A phenylalanine lies on a helix of the target, an SCP domain-containing protein from Ancylostoma, with greasy side chains beside it and charged ones close by. A 66-residue minibinder is modelled against this patch. All structures and binding effects here are computed, not measured, and may be mistaken.

Target: MQSALAILATLVSVNVIYAAEDVIDNPEKCWVDRQFRNLFDRAHNKLRISKGLPEMVYDCEFERAASEEEKEGGYLDEKGYGKLIFERTWDRSVLTALERAFDEMKSDPNAMALMTNPKATRFGCWGRLFRVKSTGERKTRVTCAYDKKP

Starting binder: GTSLENHLTSDEPNGSVNVVVTFPDGKKETFSIKDEADLAKVKALLDPEDQEFAEEIVAIVEAGRQ

Folding the sequences together gives this model.
Amino acid sequence: MQSALAILATLVSVNVIYAAEDVIDNPEKCWVDRQFRNLFDRAHNKLRISKGLPEMVYDCEFERAASEEEKEGGYLDEKGYGKLIFERTWDRSVLTALERAFDEMKSDPNAMALMTNPKATRFGCWGRLFRVKSTGERKTRVTCAYDKKP
Amino acid sequence: GTSLENHLTSDEPNGSVNVVVTFPDGKKETFSIKDEADLAKVKALLDPEDQEFAEEIVAIVEAGRQ
Repeated sequence: MQSALAILATLVSVNVIYAAEDVIDNPEKCWVDRQFRNLFDRAHNKLRISKGLPEMVYDCEFERAASEEEKEGGYLDEKGYGKLIFERTWDRSVLTALERAFDEMKSDPNAMALMTNPKATRFGCWGRLFRVKSTGERKTRVTCAYDKKP
Repeated sequence: GTSLENHLTSDEPNGSVNVVVTFPDGKKETFSIKDEADLAKVKALLDPEDQEFAEEIVAIVEAGRQ
């Protein structure tokens, strides 16, 4: 049990060092590349700050929960977690397409209820980049999981 | 046919880009692309349009790390 206290102290120290760049919980469970996690974090927390809400913590346990939902629908509902799913085309920059997608969601009542839920404290997202063979269209599909439903 | 996607994932300690190939029988395999040799191996599994897409995925993920 002494190892748990040492591990916690180490993780806190590492988080303080990297917190100058982002705030992430359960970082050993993160599969999504940092550039996308940072985008997901900023999209939610910039919006929440603008509404006077506390920030949510990006928690890689919820990134994994989103990946399970992508594999088999119904996982998030079974857990009682909030669920946001969207799909967009992209051309030259996936980051730009995602930024634009989150900007558009400011006009989507369902997305807003999830992203600005005052009861939610933790979230994470999972995604796919794929090409539609019949059209050549480049698409991304993102699933975000939240610790509370609206 | 064979298809290619990326799950926005990477093996960040190695600087790799992960891609998933779905084969005609529906089986999926994840490849970690660390360099041009890895990319060439993945491209050898793909038709020309998906070879171009694999190059795009690697370029996009690597550019975003800058």

That phenylalanine is the target's Phe36. Binder residues 5 to 10 run along the target, pairing backbones with it and setting Leu8 against Phe36, while the binder's second helix presents Phe53 and Ile60. Each trial edits the template, the best binder so far, and is judged against it.

## Trial 1: N18E and A37E

N18E with A37E leaves predicted binding about the same. Binder positions 18, in the third strand, and 37, in the first helix, have no lasting contact with the target before or after, so the new charges have no evident partner. The template stays.

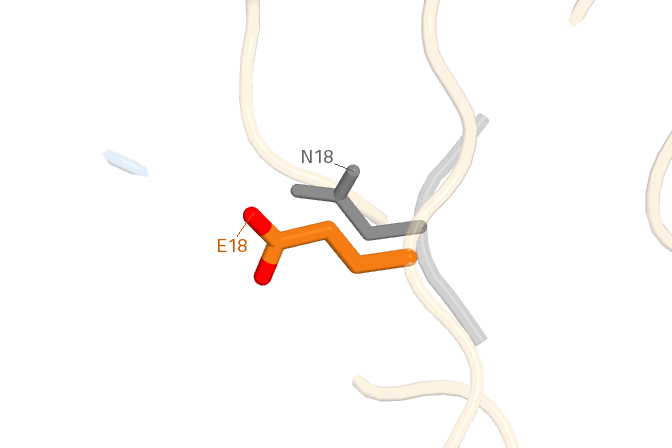
N18E, with no target residue near enough to draw; close-ups show old side chains in gray, new ones in orange and target residues in blue. In every panel, a dashed line is a polar contact in that particular model; a bond that most other predictions lack is treated as absent in the text.

## Trial 2: N6I

N6I is predicted to bind worse and is dropped. This first-strand position keeps its backbone hydrogen bond to target Leu129 but stops packing against it, and binder Ser10 loses its hydrogen bond to target Asp33. Contacts also form elsewhere, so the cause is unclear.

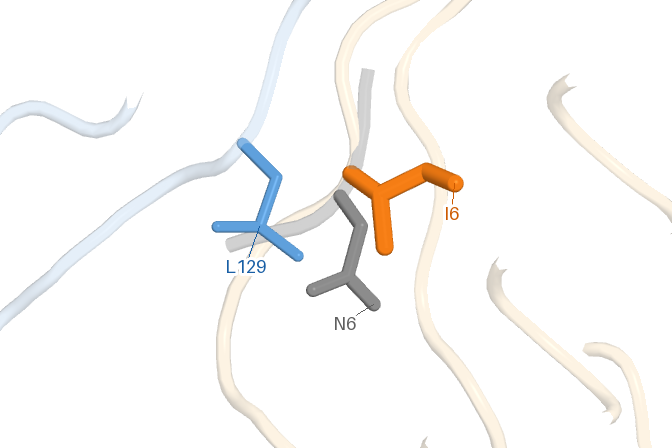
N6I beside target Leu129.

## Trial 3: G64S

By the score, G64S is inferior, and the glycine stays. In the second helix, Gly64 only grazes target Gln35, whereas serine packs against it and adds a backbone hydrogen bond. However, binder Ser10 and Glu12 stop packing on target Asp33. Even a small side chain here may disturb how the binder sits.

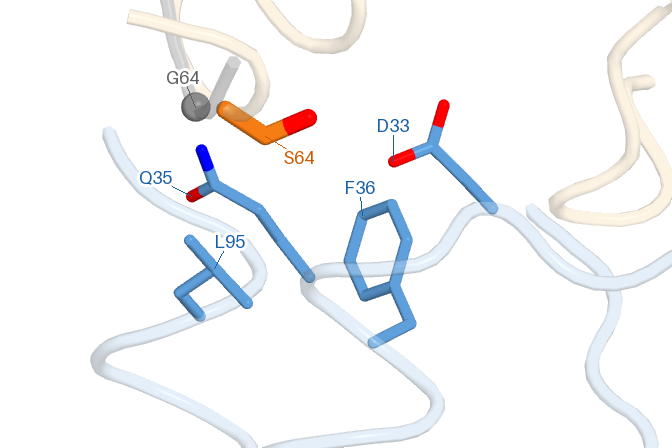
G64S with target Asp33, Gln35, Phe36 and Leu95.

## Trial 4: S3W and E5F

Together, S3W and E5F are predicted to bind worse, so neither is kept. Both lie in the first strand. Trp3 rests on target Lys133, which serine only brushed. Phe5 packs on target Arg128 and Phe130 but gives up the glutamate's salt bridge to Arg128. Added bulk may be a poor trade for that charge pair.

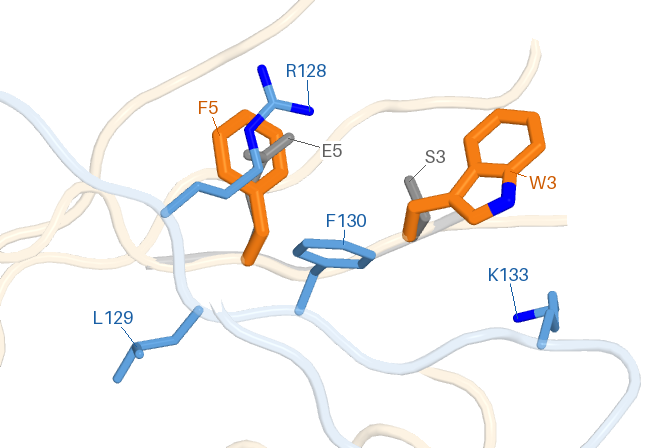
E5F and S3W with target Arg128, Phe130 and Lys133, the old binder overlaid on the new pose.

## Trial 5: E49P and R65E

The pair E49P and R65E is inferior by the score and is set aside. In the second helix, position 49 just skims target Arg131 as either residue. Arg65 has a salt bridge to target Asp33, and glutamate replaces it with a like charge. Binder Ser10 also loses its backbone bond to target Trp31. Repulsion is a plausible cause, though the edits are not separated.

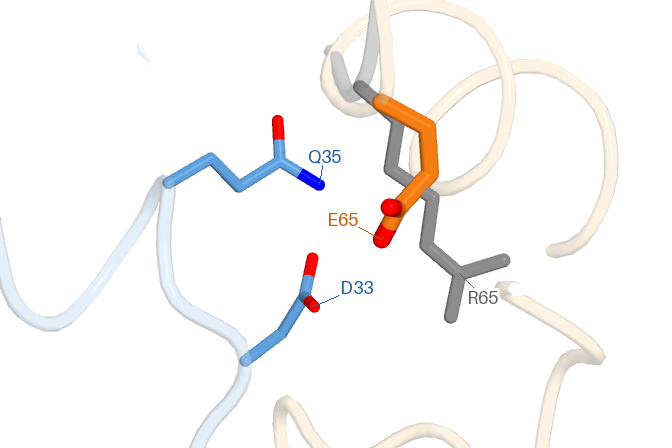
R65E near target Asp33 and Gln35.

## Trial 6: V61F

V61F is predicted to bind better and enters the template. Val61, in the second helix, offers only a backbone hydrogen bond to target Gln35. Phenylalanine keeps it and also packs on target Asp33 and Phe36. The ring probably covers surface that valine is too short to reach.

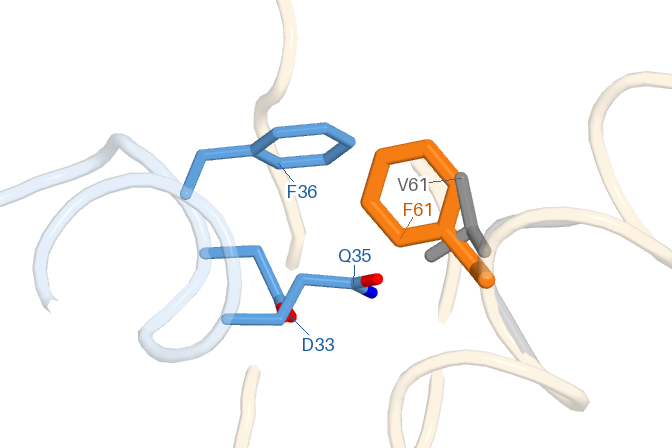
V61F with target Asp33, Gln35 and Phe36.

## Trial 7: H7F

H7F comes out inferior by the score and is discarded. Either ring at this loop position packs on target Trp126 and Arg128. With phenylalanine, though, binder Glu5 leaves target Phe130 and binder Ser10 loses its backbone bond to target Trp31. The smaller, polar histidine may seat this stretch better.

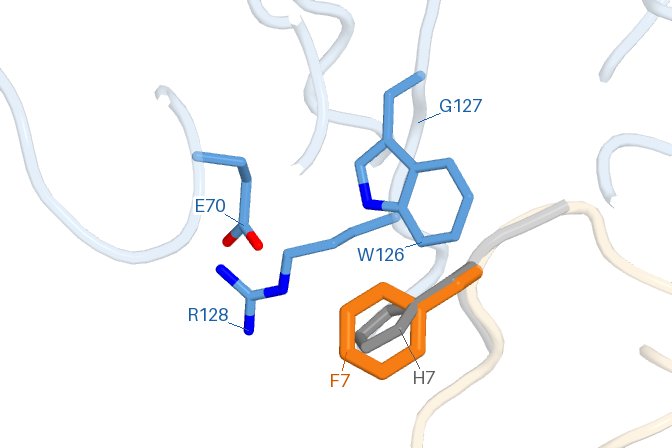
H7F with target Glu70, Trp126 and Arg128.

## Trial 8: D50T and E56D

With D50T and E56D, both in the second helix, the design is predicted to bind worse. Neutral Thr50 forfeits the aspartate's salt bridges to target Arg131 and Lys133, while the shorter Asp56 still pairs with target Arg138. Binder Phe53 also comes off target Leu129. The lost charge is the likelier cause, and neither edit is retained.

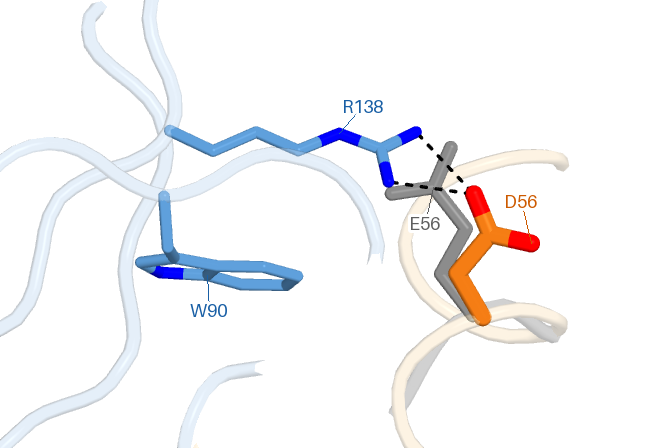
E56D with target Trp90 and Arg138.

## Trial 9: I60S and R65Y

Combining I60S and R65Y gives a design inferior by the score, so the template holds. Ile60 packs on target Trp90 and Val94, which the small, polar serine hardly reaches. Tyr65 loses the arginine's salt bridge to target Asp33 and finds no replacement. Either loss could outweigh the new salt bridge between binder Glu52 and target Arg138.

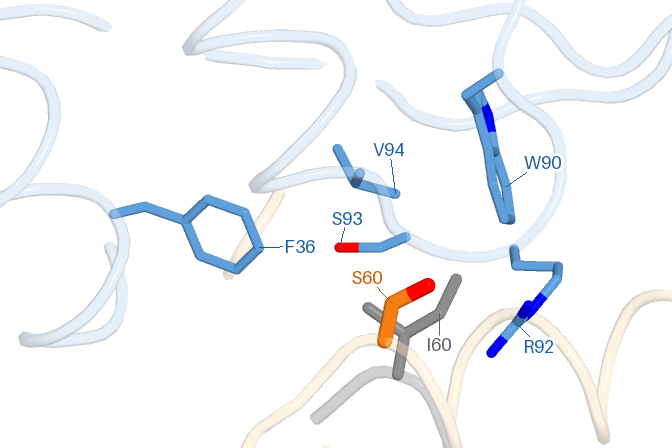
I60S with target Phe36, Trp90 and Val94.

## Trial 10: D50E and F53I

D50E plus F53I is predicted to bind worse and is not adopted. Glu50 keeps the salt bridge to target Arg131 but misses Lys133. Ile53 still touches target Arg131 and Arg138, yet loses the phenylalanine's packing on Trp90, Leu129 and Phe130. A broad ring seems better shaped for this hydrophobic surface, although both edits may contribute.

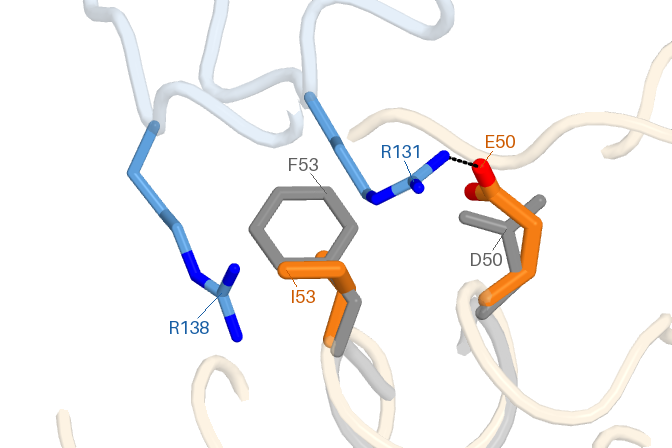
F53I and D50E with target Arg131 and Arg138, the old binder overlaid on the new pose.

## Trial 11: T2L and N6K

T2L with N6K is about level by the score, and the template is unchanged. Loop position 2 keeps its backbone hydrogen bond to target Lys133, and position 6 keeps its own to target Leu129, as backbone bonds can when side chains change. The pose shifts, with binder Leu8 bonding to target Gly127 and leaving Phe40. Like isoleucine, Lys6 does not pack on Leu129, so that loss alone is unlikely to explain trial 2.

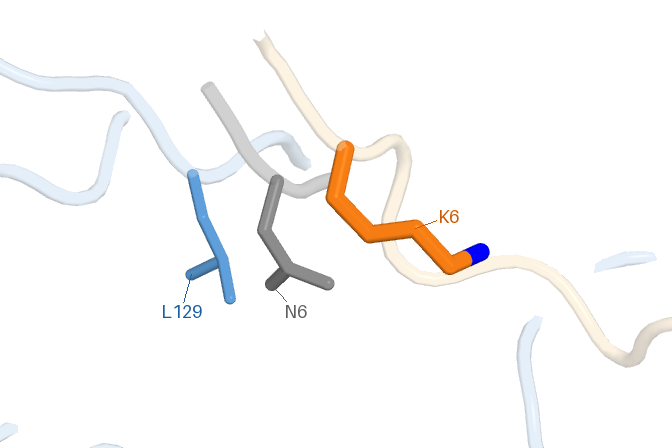
N6K beside target Leu129.

## Trial 12: P13E and E49P

P13E and E49P together are superior by the score, and both join the template. In a loop, Glu13 comes just within reach of target Lys29, where proline had no stable contact. Pro49 skims target Arg131 as before, and binder Phe61 loses its backbone bond to target Gln35. These contacts do not explain the gain. Still, finding E49P in an improved design points further toward R65E as the problem in trial 5.

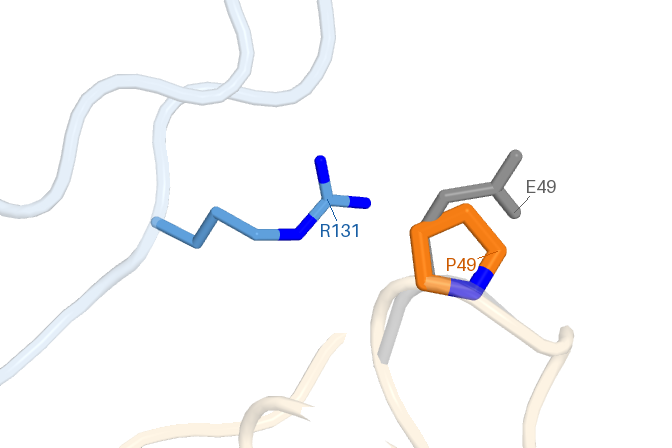
E49P beside target Arg131.

## Trial 13: D47A and F61W

D47A alongside F61W is predicted to bind far worse, and both are rejected. Asp47, in a loop, only lightly touches target Lys133 in this template, and alanine loses even that. Trp61 keeps the packing on target Asp33 and Phe36 and extends to Leu129, but binder Ser10 loses its backbone bond to target Trp31. The larger ring may crowd the interface, or the missing charge may matter more than it appears.

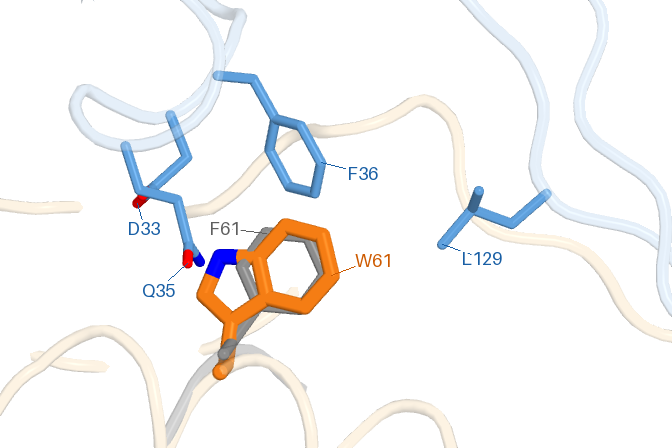
F61W with target Asp33, Gln35, Phe36 and Leu129.

## Trial 14: E56F

On its own, E56F is inferior by the score, so glutamate remains. The ring lies against target Arg138 but cannot form the salt bridge, and binder Ser10 loses contacts with target Trp31 and Asp33. Position 56 appears to need more than packing, with an acid suiting the nearby arginine.

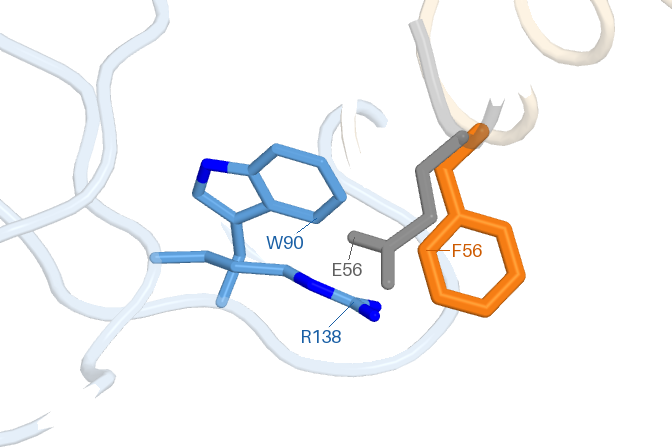
E56F with target Trp90 and Arg138.

## Trial 15: S10M and F61T

S10M and F61T yield a design predicted to bind far worse, which goes no further. In the second strand, Met10 still packs on target Asp33 but lacks the serine's hydrogen bond to it and the backbone bond to target Trp31. Thr61 gives up the ring's packing on target Asp33 and Phe36. Neighbouring supports go at once, so their shares of the damage are unknown.

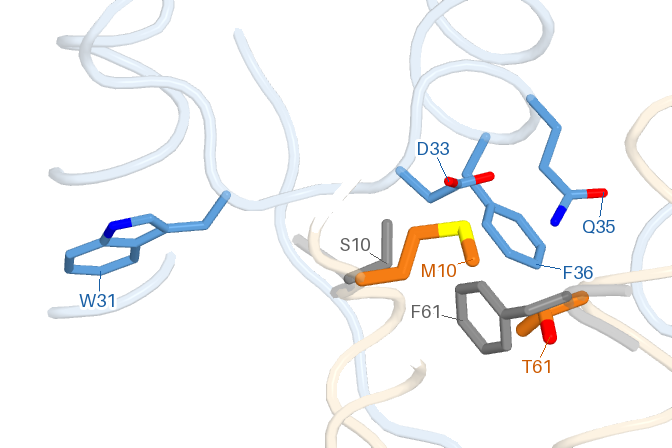
S10M and F61T with target Trp31, Asp33, Gln35 and Phe36.

## Trial 16: L8M and N18F

The design carrying L8M and N18F is predicted to bind better and becomes the template. In its loop, Met8 preserves leucine's backbone bond to target Asp33 and its packing on Phe36, Phe40, Gly127 and Leu129. Phe18 packs on target Trp31, which asparagine only grazed. That aromatic contact is the visible gain, but the flexible methionine may also fit more closely.

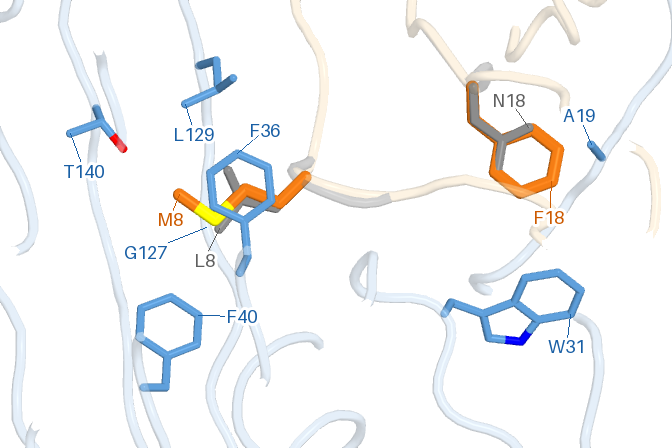
L8M and N18F with target Trp31, Phe36, Phe40 and Leu129, the old binder overlaid on the new pose.

## Trial 17: M8D and F61I

By the score, M8D with F61I is far inferior, and neither is taken up. Asp8 keeps none of methionine's contacts. Ile61 still packs on target Phe36 and bonds through the backbone to Gln35, but no longer packs on Asp33. The pose shifts, and binder Phe18 leaves target Trp31. Burying a charge among hydrophobic side chains is costly, making Asp8 the main suspect.

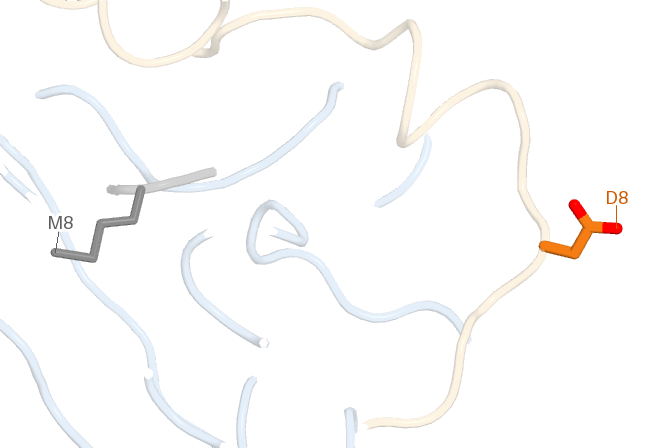
M8D, with the old binder overlaid on the new pose and no target residue near enough to draw.

## Trial 18: F31Y

F31Y makes no clear difference to predicted binding and is left out. In the fourth strand, binder Phe31 brushes target Ile17, while tyrosine packs on target Val16. Binder Phe18 and Thr30 also gain contacts near the target's N-terminus, which seem to add little.

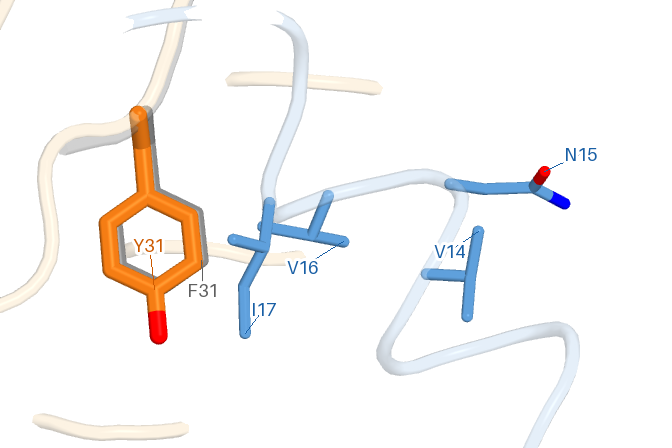
F31Y with target Val14, Asn15, Val16 and Ile17.

## The final design

The best design comes from trial 16 and carries L8M, P13E, N18F, E49P and V61F. It is predicted to bind far better than the starting binder, with a confidently modelled interface.

Final binder: GTSLENHMTSDEENGSVFVVVTFPDGKKETFSIKDEADLAKVKALLDPPDQEFAEEIVAIFEAGRQ

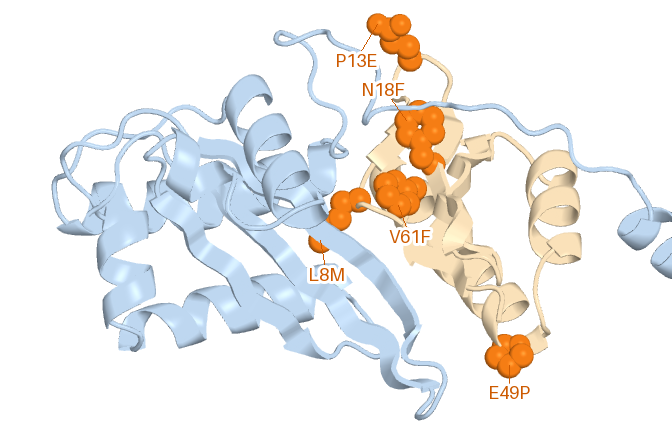
The final complex, with the target pale blue, the binder pale orange and side chains that differ from the start as orange spheres.

## What this target wants

The predictions favor hydrophobic cover around target Phe36, from methionine or leucine at binder position 8, isoleucine at 60 and phenylalanine at 61, the only improvement tested alone. They also favor phenylalanine at 53, against target Trp90 and Leu129, and perhaps at 18, against target Trp31.

Around this core, they favor acids at binder positions 5, 50 and 56, facing target Arg128, Arg131 and Arg138 respectively. Binder positions 6, 8 and 10 supply backbone pairing, and Asn6, His7, Ser10 and Gly64 are worth keeping.

The predictions argue against trading salt bridges for aromatic bulk. Less certainly, since these edits came in pairs, they disfavor a charge at position 8, an acid at 65 near target Asp33, smaller side chains at 53 and 60, and anything much smaller or larger than phenylalanine at 61.